# Antibody variants against a Chloroflexota ThiS family protein

The target, a ThiS family protein from Chloroflexota: MKVTVELTGAARAHAGVKTLSLDLPDTATYRDIVRELAKHFPQLVGWLIAPDGESFLSSNMLVINGDLATPVMVLDENPADGEHLILMSVITGG

The starting antibody Fv, numbered sequentially along each chain: VH: EVQLVQSGAEVKKPGSSVKVSCKASGGTLSNKYISWVRQAPGQGLEWMGGIIATSGTANYAQKFQGRVTITADESTSTAYMELSSLRSEDTAVYYCARLPLPGRDDDSWGQGTLVTVSS VL: NFMLTQPHSVSESPGKTVTISCTRSSGGFLFGSVYWYQQRPGSAPTTVIYRADLRPSGVPDRFSGSIDSSSNSASLTISGLKTEDEADYYCQSLDASLDAYVFGGGTKLTVL

Predicted starting complex, target first:
Amino acid sequence: MKVTVELTGAARAHAGVKTLSLDLPDTATYRDIVRELAKHFPQLVGWLIAPDGESFLSSNMLVINGDLATPVMVLDENPADGEHLILMSVITGG
Amino acid sequence: EVQLVQSGAEVKKPGSSVKVSCKASGGTLSNKYISWVRQAPGQGLEWMGGIIATSGTANYAQKFQGRVTITADESTSTAYMELSSLRSEDTAVYYCARLPLPGRDDDSWGQGTLVTVSS
Amino acid sequence: NFMLTQPHSVSESPGKTVTISCTRSSGGFLFGSVYWYQQRPGSAPTTVIYRADLRPSGVPDRFSGSIDSSSNSASLTISGLKTEDEADYYCQSLDASLDAYVFGGGTKLTVL
């Protein structure tokens, strides 16, 4: 499956890109997306991504196809092919 | 259609604990986030916390942090909510629920479990 | 964190229209992050509106939802009221910073 991750605010600034396209197994979870983001952007670990690289920190907003999600609640759900995720930093200054 | 079936009503004394079960029927809790919501008599709904059964990852409403423990057994498709140090104001109907999530249409509520804390 | 404030009760005659408000104390209903539940006496709640204005399958189209950003409020509107609509109604939103669901205090709808 293919998933697009859009970064906004401070997350975009620290990552140096606005979007990342991921090509994942059809069995992948949102947790697998977190793992891929941690690989591509180690600088987000400990800030936007939990220190273990396995979840988003609770201070972030996750938007899935225009729907607001709480990251901790969706981590083991399976994304659909073509989903668009927006990871929004809650940290002011962006 | 997944049905959430809860354990029966309980009567408890102040200072004790209660553990309510919630079993998925006609489906599985695998990869699903299950919430616990309570409702005191004549009062509104109050979210307590929830868990992803597969990972065992739980989170809690700030009000209940330190008194509530939410667990799950994926092999029996059962979630549990344990509330400790019970007080009379903990008298309520306790629901397990699959609340709406992005891209999902499998929201469901258990039948509720009345917990009465009497002195 | 924030609070959701609903009127305690509303009433209206059969065939008429009622609107139930839900005012958010801080932050916005970003991305349509409000849900509405119906609870009949002795029953568990059921979803009647998700993501501000969408109806689950089986919910009549006389139920509708909206957001007014200027007053930071959401509304549930029920037209063509029927006696079966007599219930408690709750709004709910998300506190993304705390990974939490937040419920309003509830509104008792009486159909007279």

Every structure and outcome here is a computed prediction, and none is a laboratory measurement.

## 1. Light L30Y and light S33V

Problem: The starting design is our first template. Its light L30 rests against target M61, and light S33 against target L68. Would a candidate with light L30Y and S33V bind less well?

Solution: Yes, far less well by prediction, so the template stays. No reliable bound arrangement emerges. Both edits add bulk to CDR-L1 and may crowd this hydrophobic patch, but we cannot blame either separately.

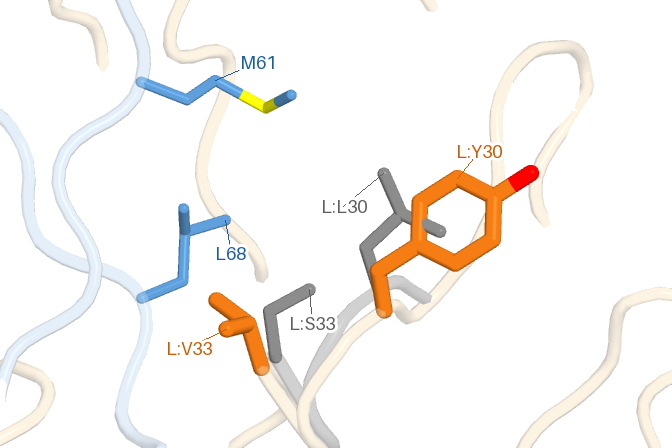
Light L30Y and S33V are overlaid on the template's pose, with old side chains gray, new ones orange, and target M61 and L68 blue. Each close-up shows one of several predicted models, with close polar atoms joined by dashes; the description keeps to bonds found in a majority of the models.

## 2. Heavy R98N

Problem: Heavy R98, at the base of CDR-H3, forms a salt bridge with target E77. Is heavy R98N an upgrade for binding?

Solution: No, it is a large predicted downgrade, and we keep arginine. The candidate cannot be placed on the target with confidence. Asparagine is short and neutral, so losing the charge pair is the likely cause.

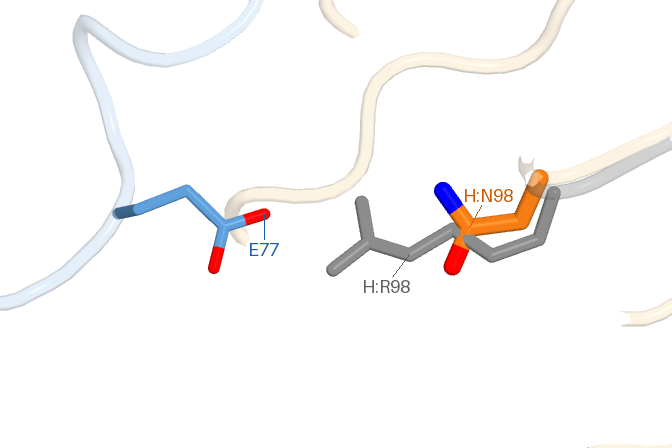
Heavy R98N is overlaid on the template's pose beside target E77.

## 3. Heavy Y33L and light D99L

Problem: Heavy Y33 in CDR-H1 lies against target M73, and light D99 in CDR-L3 against target V72. Heavy Y33L with light D99L would impair recognition. True?

Solution: True, modelled recognition is severely impaired, and neither edit is kept. The pose is too uncertain to read. Losing the aromatic ring, the acidic group or both could be responsible, even though leucine seems a natural partner for these hydrophobic target residues.

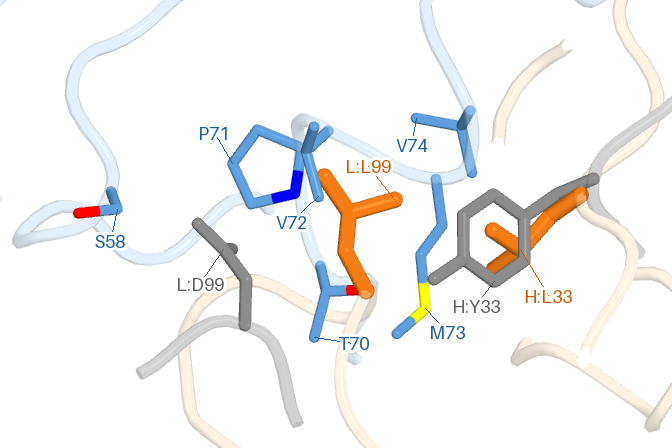
Heavy Y33L and light D99L are superimposed on the template's pose, with target S58, T70, P71, V72, M73 and V74.

## 4. Light A96V

Problem: Light A96 in CDR-L3 only grazes target S58, N60 and T70. Does the light A96V candidate bind more tightly than the template?

Solution: Yes, it is predicted to bind more tightly, and it becomes the template. Valine nestles against target L68 and T70. Its two extra methyl groups probably fill space that alanine leaves open, burying more nonpolar surface.

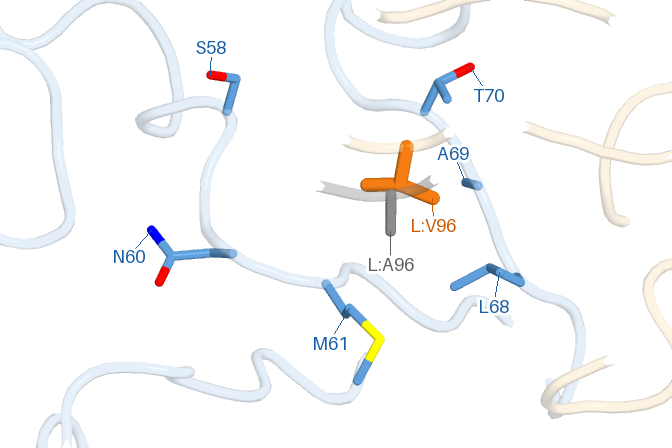
Light A96V appears among target S58, N60, M61, L68, A69 and T70.

## 5. Heavy Y33F

Problem: Heavy Y33 leans on target M73 and has a backbone hydrogen bond to target E77. Would heavy Y33F outcompete the template?

Solution: No, it is expected to lose, so tyrosine stays. Phenylalanine preserves both interactions, so the contacts do not explain the drop. The only chemical difference is the hydroxyl, which may contribute a subtle polar interaction or help position the ring.

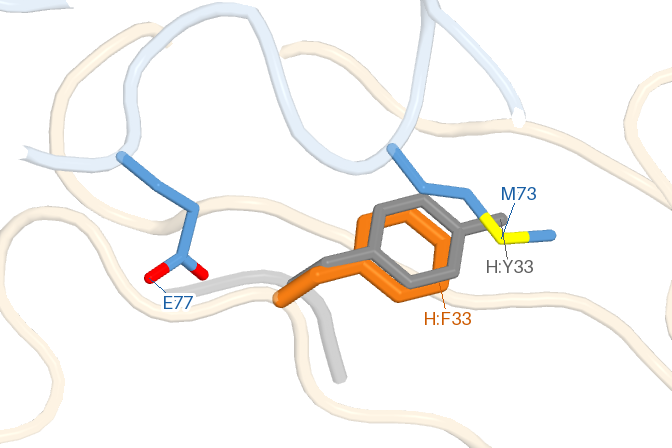
Heavy Y33F is shown with target M73 and E77.

## 6. Heavy Y33I

Problem: Consider the same tyrosine, with its contact to target M73 and its backbone bond to target E77. Would heavy Y33I bind less well than the template?

Solution: Yes, predicted binding is much weaker, and the template stands. No dependable pose is found. Isoleucine is hydrophobic but branched, and the milder loss with phenylalanine suggests that a flat ring matters here, with the hydroxyl adding something further.

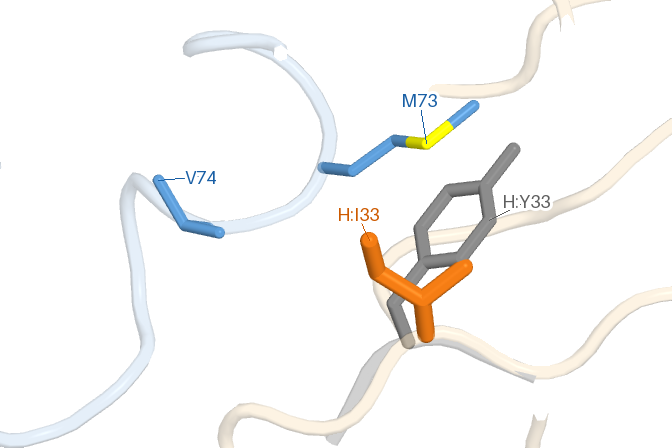
Heavy Y33I is overlaid on the template's pose near target M73 and V74.

## 7. Heavy D105G

Problem: Heavy D105 sits in CDR-H3 and makes no lasting contact with the target. Is heavy D105G an upgrade for binding?

Solution: Yes, it is a large predicted upgrade and our new template. Glycine makes no lasting contact either, but its neighbours change partners. Heavy L101 now meets target E77, heavy P102 trades target I64 for V74, and heavy G103 gains a backbone hydrogen bond to target D67. Heavy R104 gives up its salt bridge to target E77, and light L30 leaves target M61.

Glycine's backbone freedom may let the loop settle more comfortably. Removing a negative charge may also help against such an acidic surface.

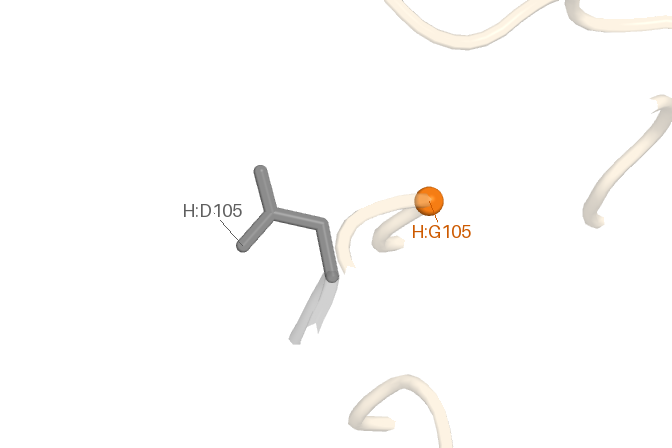
Heavy D105G is shown with no target residue near enough to draw.

## 8. Heavy N31H and heavy I52S

Problem: Heavy N31 in CDR-H1 touches target D76 and hydrogen-bonds to its backbone, while heavy I52 in CDR-H2 presses on the same aspartate. Heavy N31H with I52S would impair recognition. True?

Solution: Not true; modelled recognition improves, and both edits enter the template. Histidine keeps the backbone bond and rests on target T29. Serine touches target D76 and hydrogen-bonds to it, and heavy T54 now contacts it too. A hydroxyl plausibly suits a carboxylate better than a hydrocarbon does, but the credit belongs to the pair.

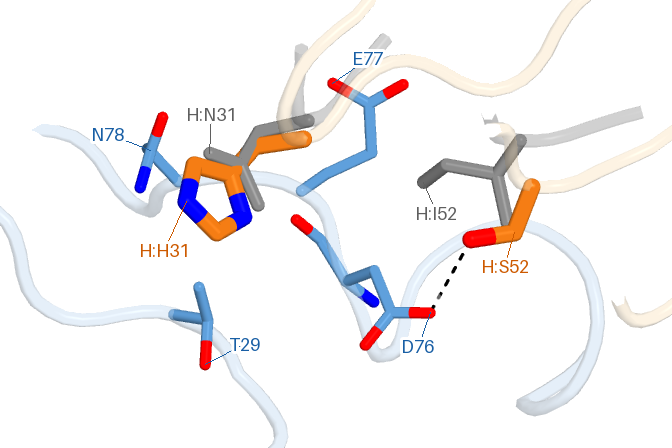
Heavy N31H and I52S appear with target T29, D76, E77 and N78.

## 9. Light Y101F

Problem: Light Y101 in CDR-L3 sits against target M73. Does the light Y101F candidate bind more tightly?

Solution: No, computed binding is essentially unchanged, and the template stays. Phenylalanine still meets target M73, while light D99 gains a hydrogen bond to target T70. The ring seems sufficient here, whereas heavy Y33, beside the same methionine, appears to benefit from its hydroxyl.

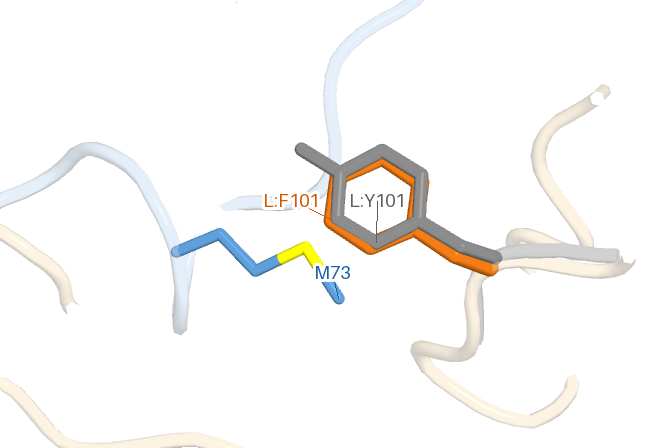
Light Y101F is shown beside target M73.

## 10. Light L94S

Problem: Light L94 in CDR-L3 lies across target L68, A69 and T70. Would light L94S outcompete the template?

Solution: Plausibly not; the predictions look evenly matched, and we retain leucine. Serine only brushes target T70. Light F31 gains contact with target D67, while heavy N59 loses target V72. Perhaps nearby light V96 covers this patch well enough to make leucine dispensable.

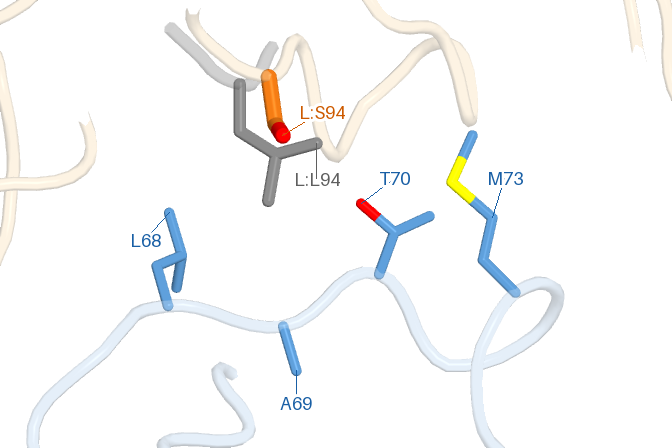
Light L94S appears with target L68, A69, T70 and M73.

## 11. Heavy H31S

Problem: Heavy H31 rests on target T29 and hydrogen-bonds to the backbone of target D76. Would heavy H31S bind less well?

Solution: No, it is predicted to bind about as well, and histidine stays. Serine keeps the hydrogen bond but loses target T29, and light F31 picks up target D67. The contact with target T29 therefore seems optional.

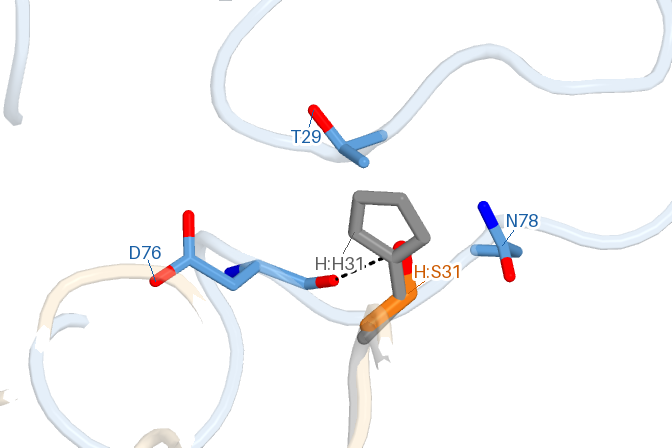
Heavy H31S is shown near target T29, D76 and N78.

## 12. Heavy H31Y

Problem: Start again from heavy H31, touching target T29 and bonded to the target D76 backbone. Is heavy H31Y an upgrade?

Solution: No, it is a sideways move in predicted binding, leaving the template unchanged. Tyrosine keeps target T29 and loses the hydrogen bond, the reverse of serine. Either contact may suffice, or neither may contribute much.

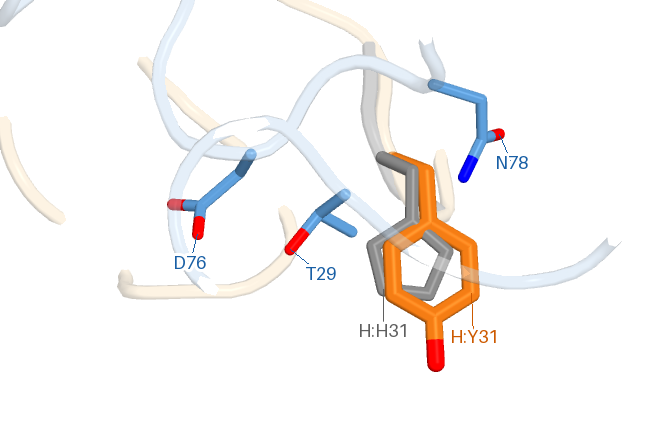
Heavy H31Y is shown near target T29, D76 and N78.

## 13. Heavy S55T

Problem: Heavy S55 in CDR-H2 hydrogen-bonds to target D76. Heavy S55T would impair recognition. True?

Solution: Not true; predicted recognition holds steady, and serine remains. Threonine makes the same bond, and light D99 gains one to target T70. Both side chains offer a hydroxyl, and there is apparently room for the extra methyl group.

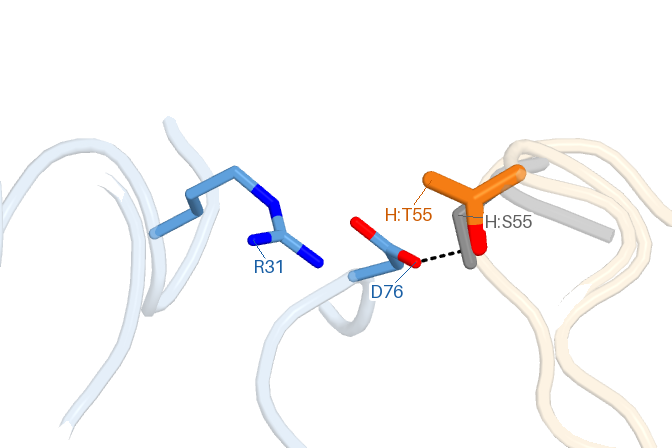
Heavy S55T appears with target R31 and D76.

## 14. Heavy T57F

Problem: Heavy T57 in CDR-H2 makes only glancing contact with target V72. Does the heavy T57F candidate bind more tightly?

Solution: No, modelled binding is about the same, so we keep the template. Phenylalanine finds no persistent partner on the target. A larger hydrophobic group helps mainly when it is buried, and this one probably lies outside the interface.

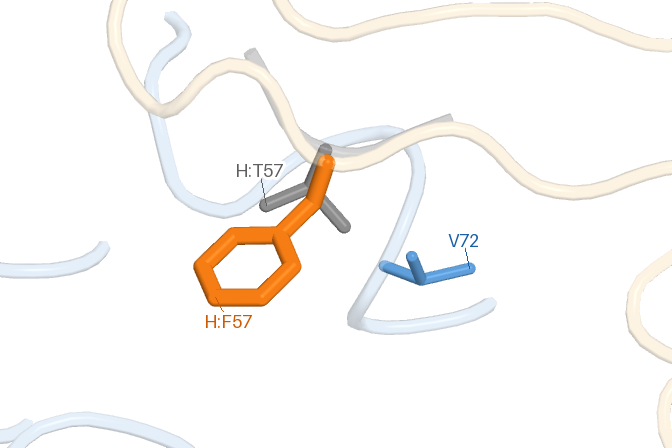
Heavy T57F is shown with target V72.

## 15. Heavy R104Y

Problem: Heavy R104 in CDR-H3 hydrogen-bonds to target Y30 and the backbone of target N78, and forms a salt bridge with target E83. Would heavy R104Y outcompete the template?

Solution: Plausibly not; they are computed to be evenly matched, and arginine stays. Tyrosine hydrogen-bonds to target N65 and E83. Elsewhere, heavy H31 reaches target N78 and light L30 regains target M61, while light F31 loses target L68 and light S33 loses its bond to target D67. These exchanges may balance, which suggests that a positive charge is optional here.

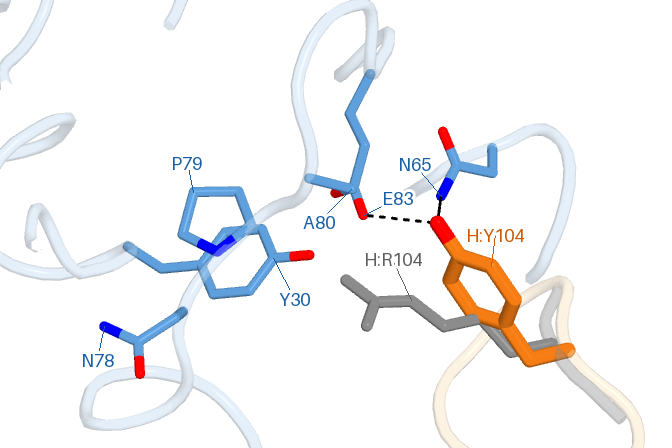
Heavy R104Y appears among target Y30, N65, N78, P79, A80 and E83.

## 16. Heavy S52D and heavy R98T

Problem: Heavy S52 touches and hydrogen-bonds to target D76, and heavy R98 pairs with the charge of target E77. Would heavy S52D with R98T bind less well?

Solution: Yes, predicted binding falls sharply, and neither edit is kept. There is no trustworthy pose to inspect. Aspartate could repel target D76, while threonine cannot form the salt bridge. We cannot separate the two effects, although heavy R98N suggests that losing arginine could be enough.

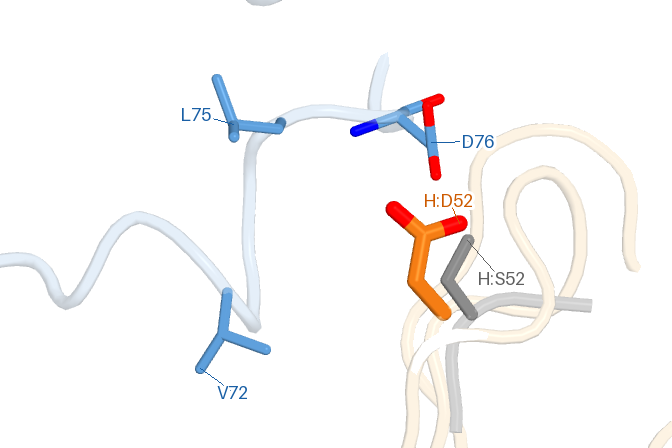
Heavy S52D is overlaid on the template's pose near target V72, L75 and D76.

## 17. Heavy L101F and light R51S

Problem: Heavy L101 in CDR-H3 lies against target E77. Light R51 in CDR-L2 touches target D67 and hydrogen-bonds to the backbone of target N65. Is heavy L101F with light R51S an upgrade?

Solution: No, the prediction is a sideways move, and the template holds. Phenylalanine spreads across target Y30, I64, V74 and E77. The new serine hydrogen-bonds to target D67, while light S33 stops doing so. Heavy H31 also meets target N78, light F31 meets target D67, and light D99 bonds to target T70. Broader packing might offset the loss of arginine, or both edits might be neutral.

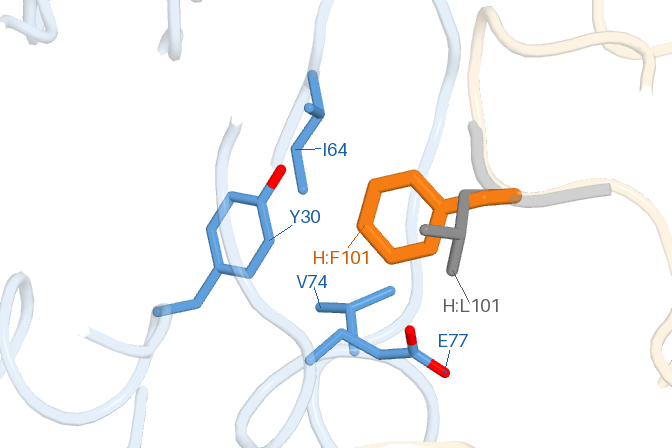
Heavy L101F is shown with target Y30, I64, V74 and E77.

## 18. Light G32E

Problem: Light G32 in CDR-L1 just skims target D67. Light G32E would impair recognition. True?

Solution: Not true; recognition is expected to stay level, and glycine remains. Glutamate makes no sustained target contact. It probably points into solvent, where its charge can avoid target D67.

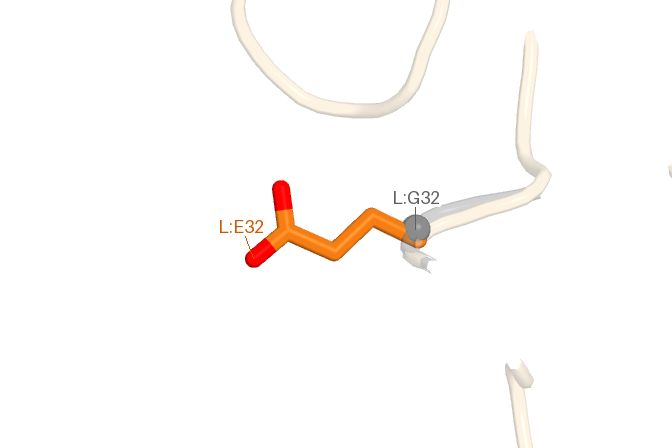
Light G32E is shown with no target residue near enough to draw.

## What this target wants from a binder

The best design overall is candidate 8, which carries light A96V and heavy D105G, N31H and I52S. It is predicted to bind far better than the starting design, and its interface is modelled with confidence.

Its sequence: VH: EVQLVQSGAEVKKPGSSVKVSCKASGGTLSHKYISWVRQAPGQGLEWMGGISATSGTANYAQKFQGRVTITADESTSTAYMELSSLRSEDTAVYYCARLPLPGRGDDSWGQGTLVTVSS VL: NFMLTQPHSVSESPGKTVTISCTRSSGGFLFGSVYWYQQRPGSAPTTVIYRADLRPSGVPDRFSGSIDSSSNSASLTISGLKTEDEADYYCQSLDVSLDAYVFGGGTKLTVL

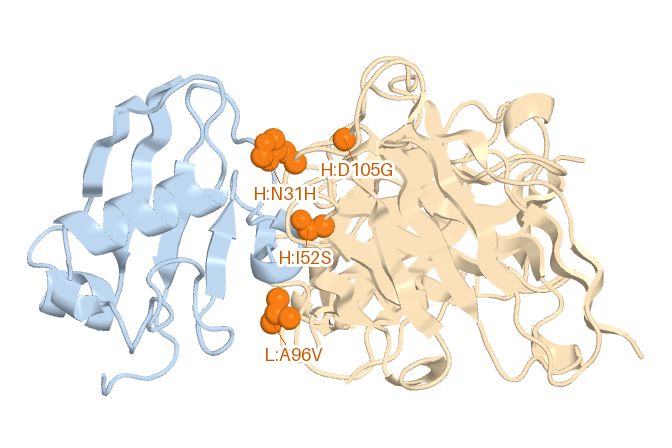
The whole final complex shows the target in pale blue, the binder in pale orange, and side chains that differ from the start as orange spheres.

The predictions favor charged or polar partners for the target's acidic residues. The clearest case is arginine at heavy 98, opposite target E77. Small hydroxyl side chains at heavy 52 and 55 suit target D76, while light S33, light Y35 and the heavy G103 backbone hydrogen-bond to target D67.

On the hydrophobic patches, they favor aromatic rings around target M73: tyrosine at heavy 33, tyrosine or phenylalanine at light 101, and the unvaried heavy W47 alongside. Valine is preferred to alanine at light 96, beside target L68 and T70, and light F31, also unvaried, covers target M61, V63, L68 and M88. Away from direct contact, glycine is strongly favored over aspartate at heavy 105.

The predictions argue against removing heavy R98 or replacing heavy Y33. Extra bulk at light 30 and 33 and an acid at heavy 52 are also suspect, though that evidence comes only from paired edits. Heavy 31, 57 and 104 and light 32 and 94 tolerate the alternatives tried, so gaining or losing a contact need not change predicted binding.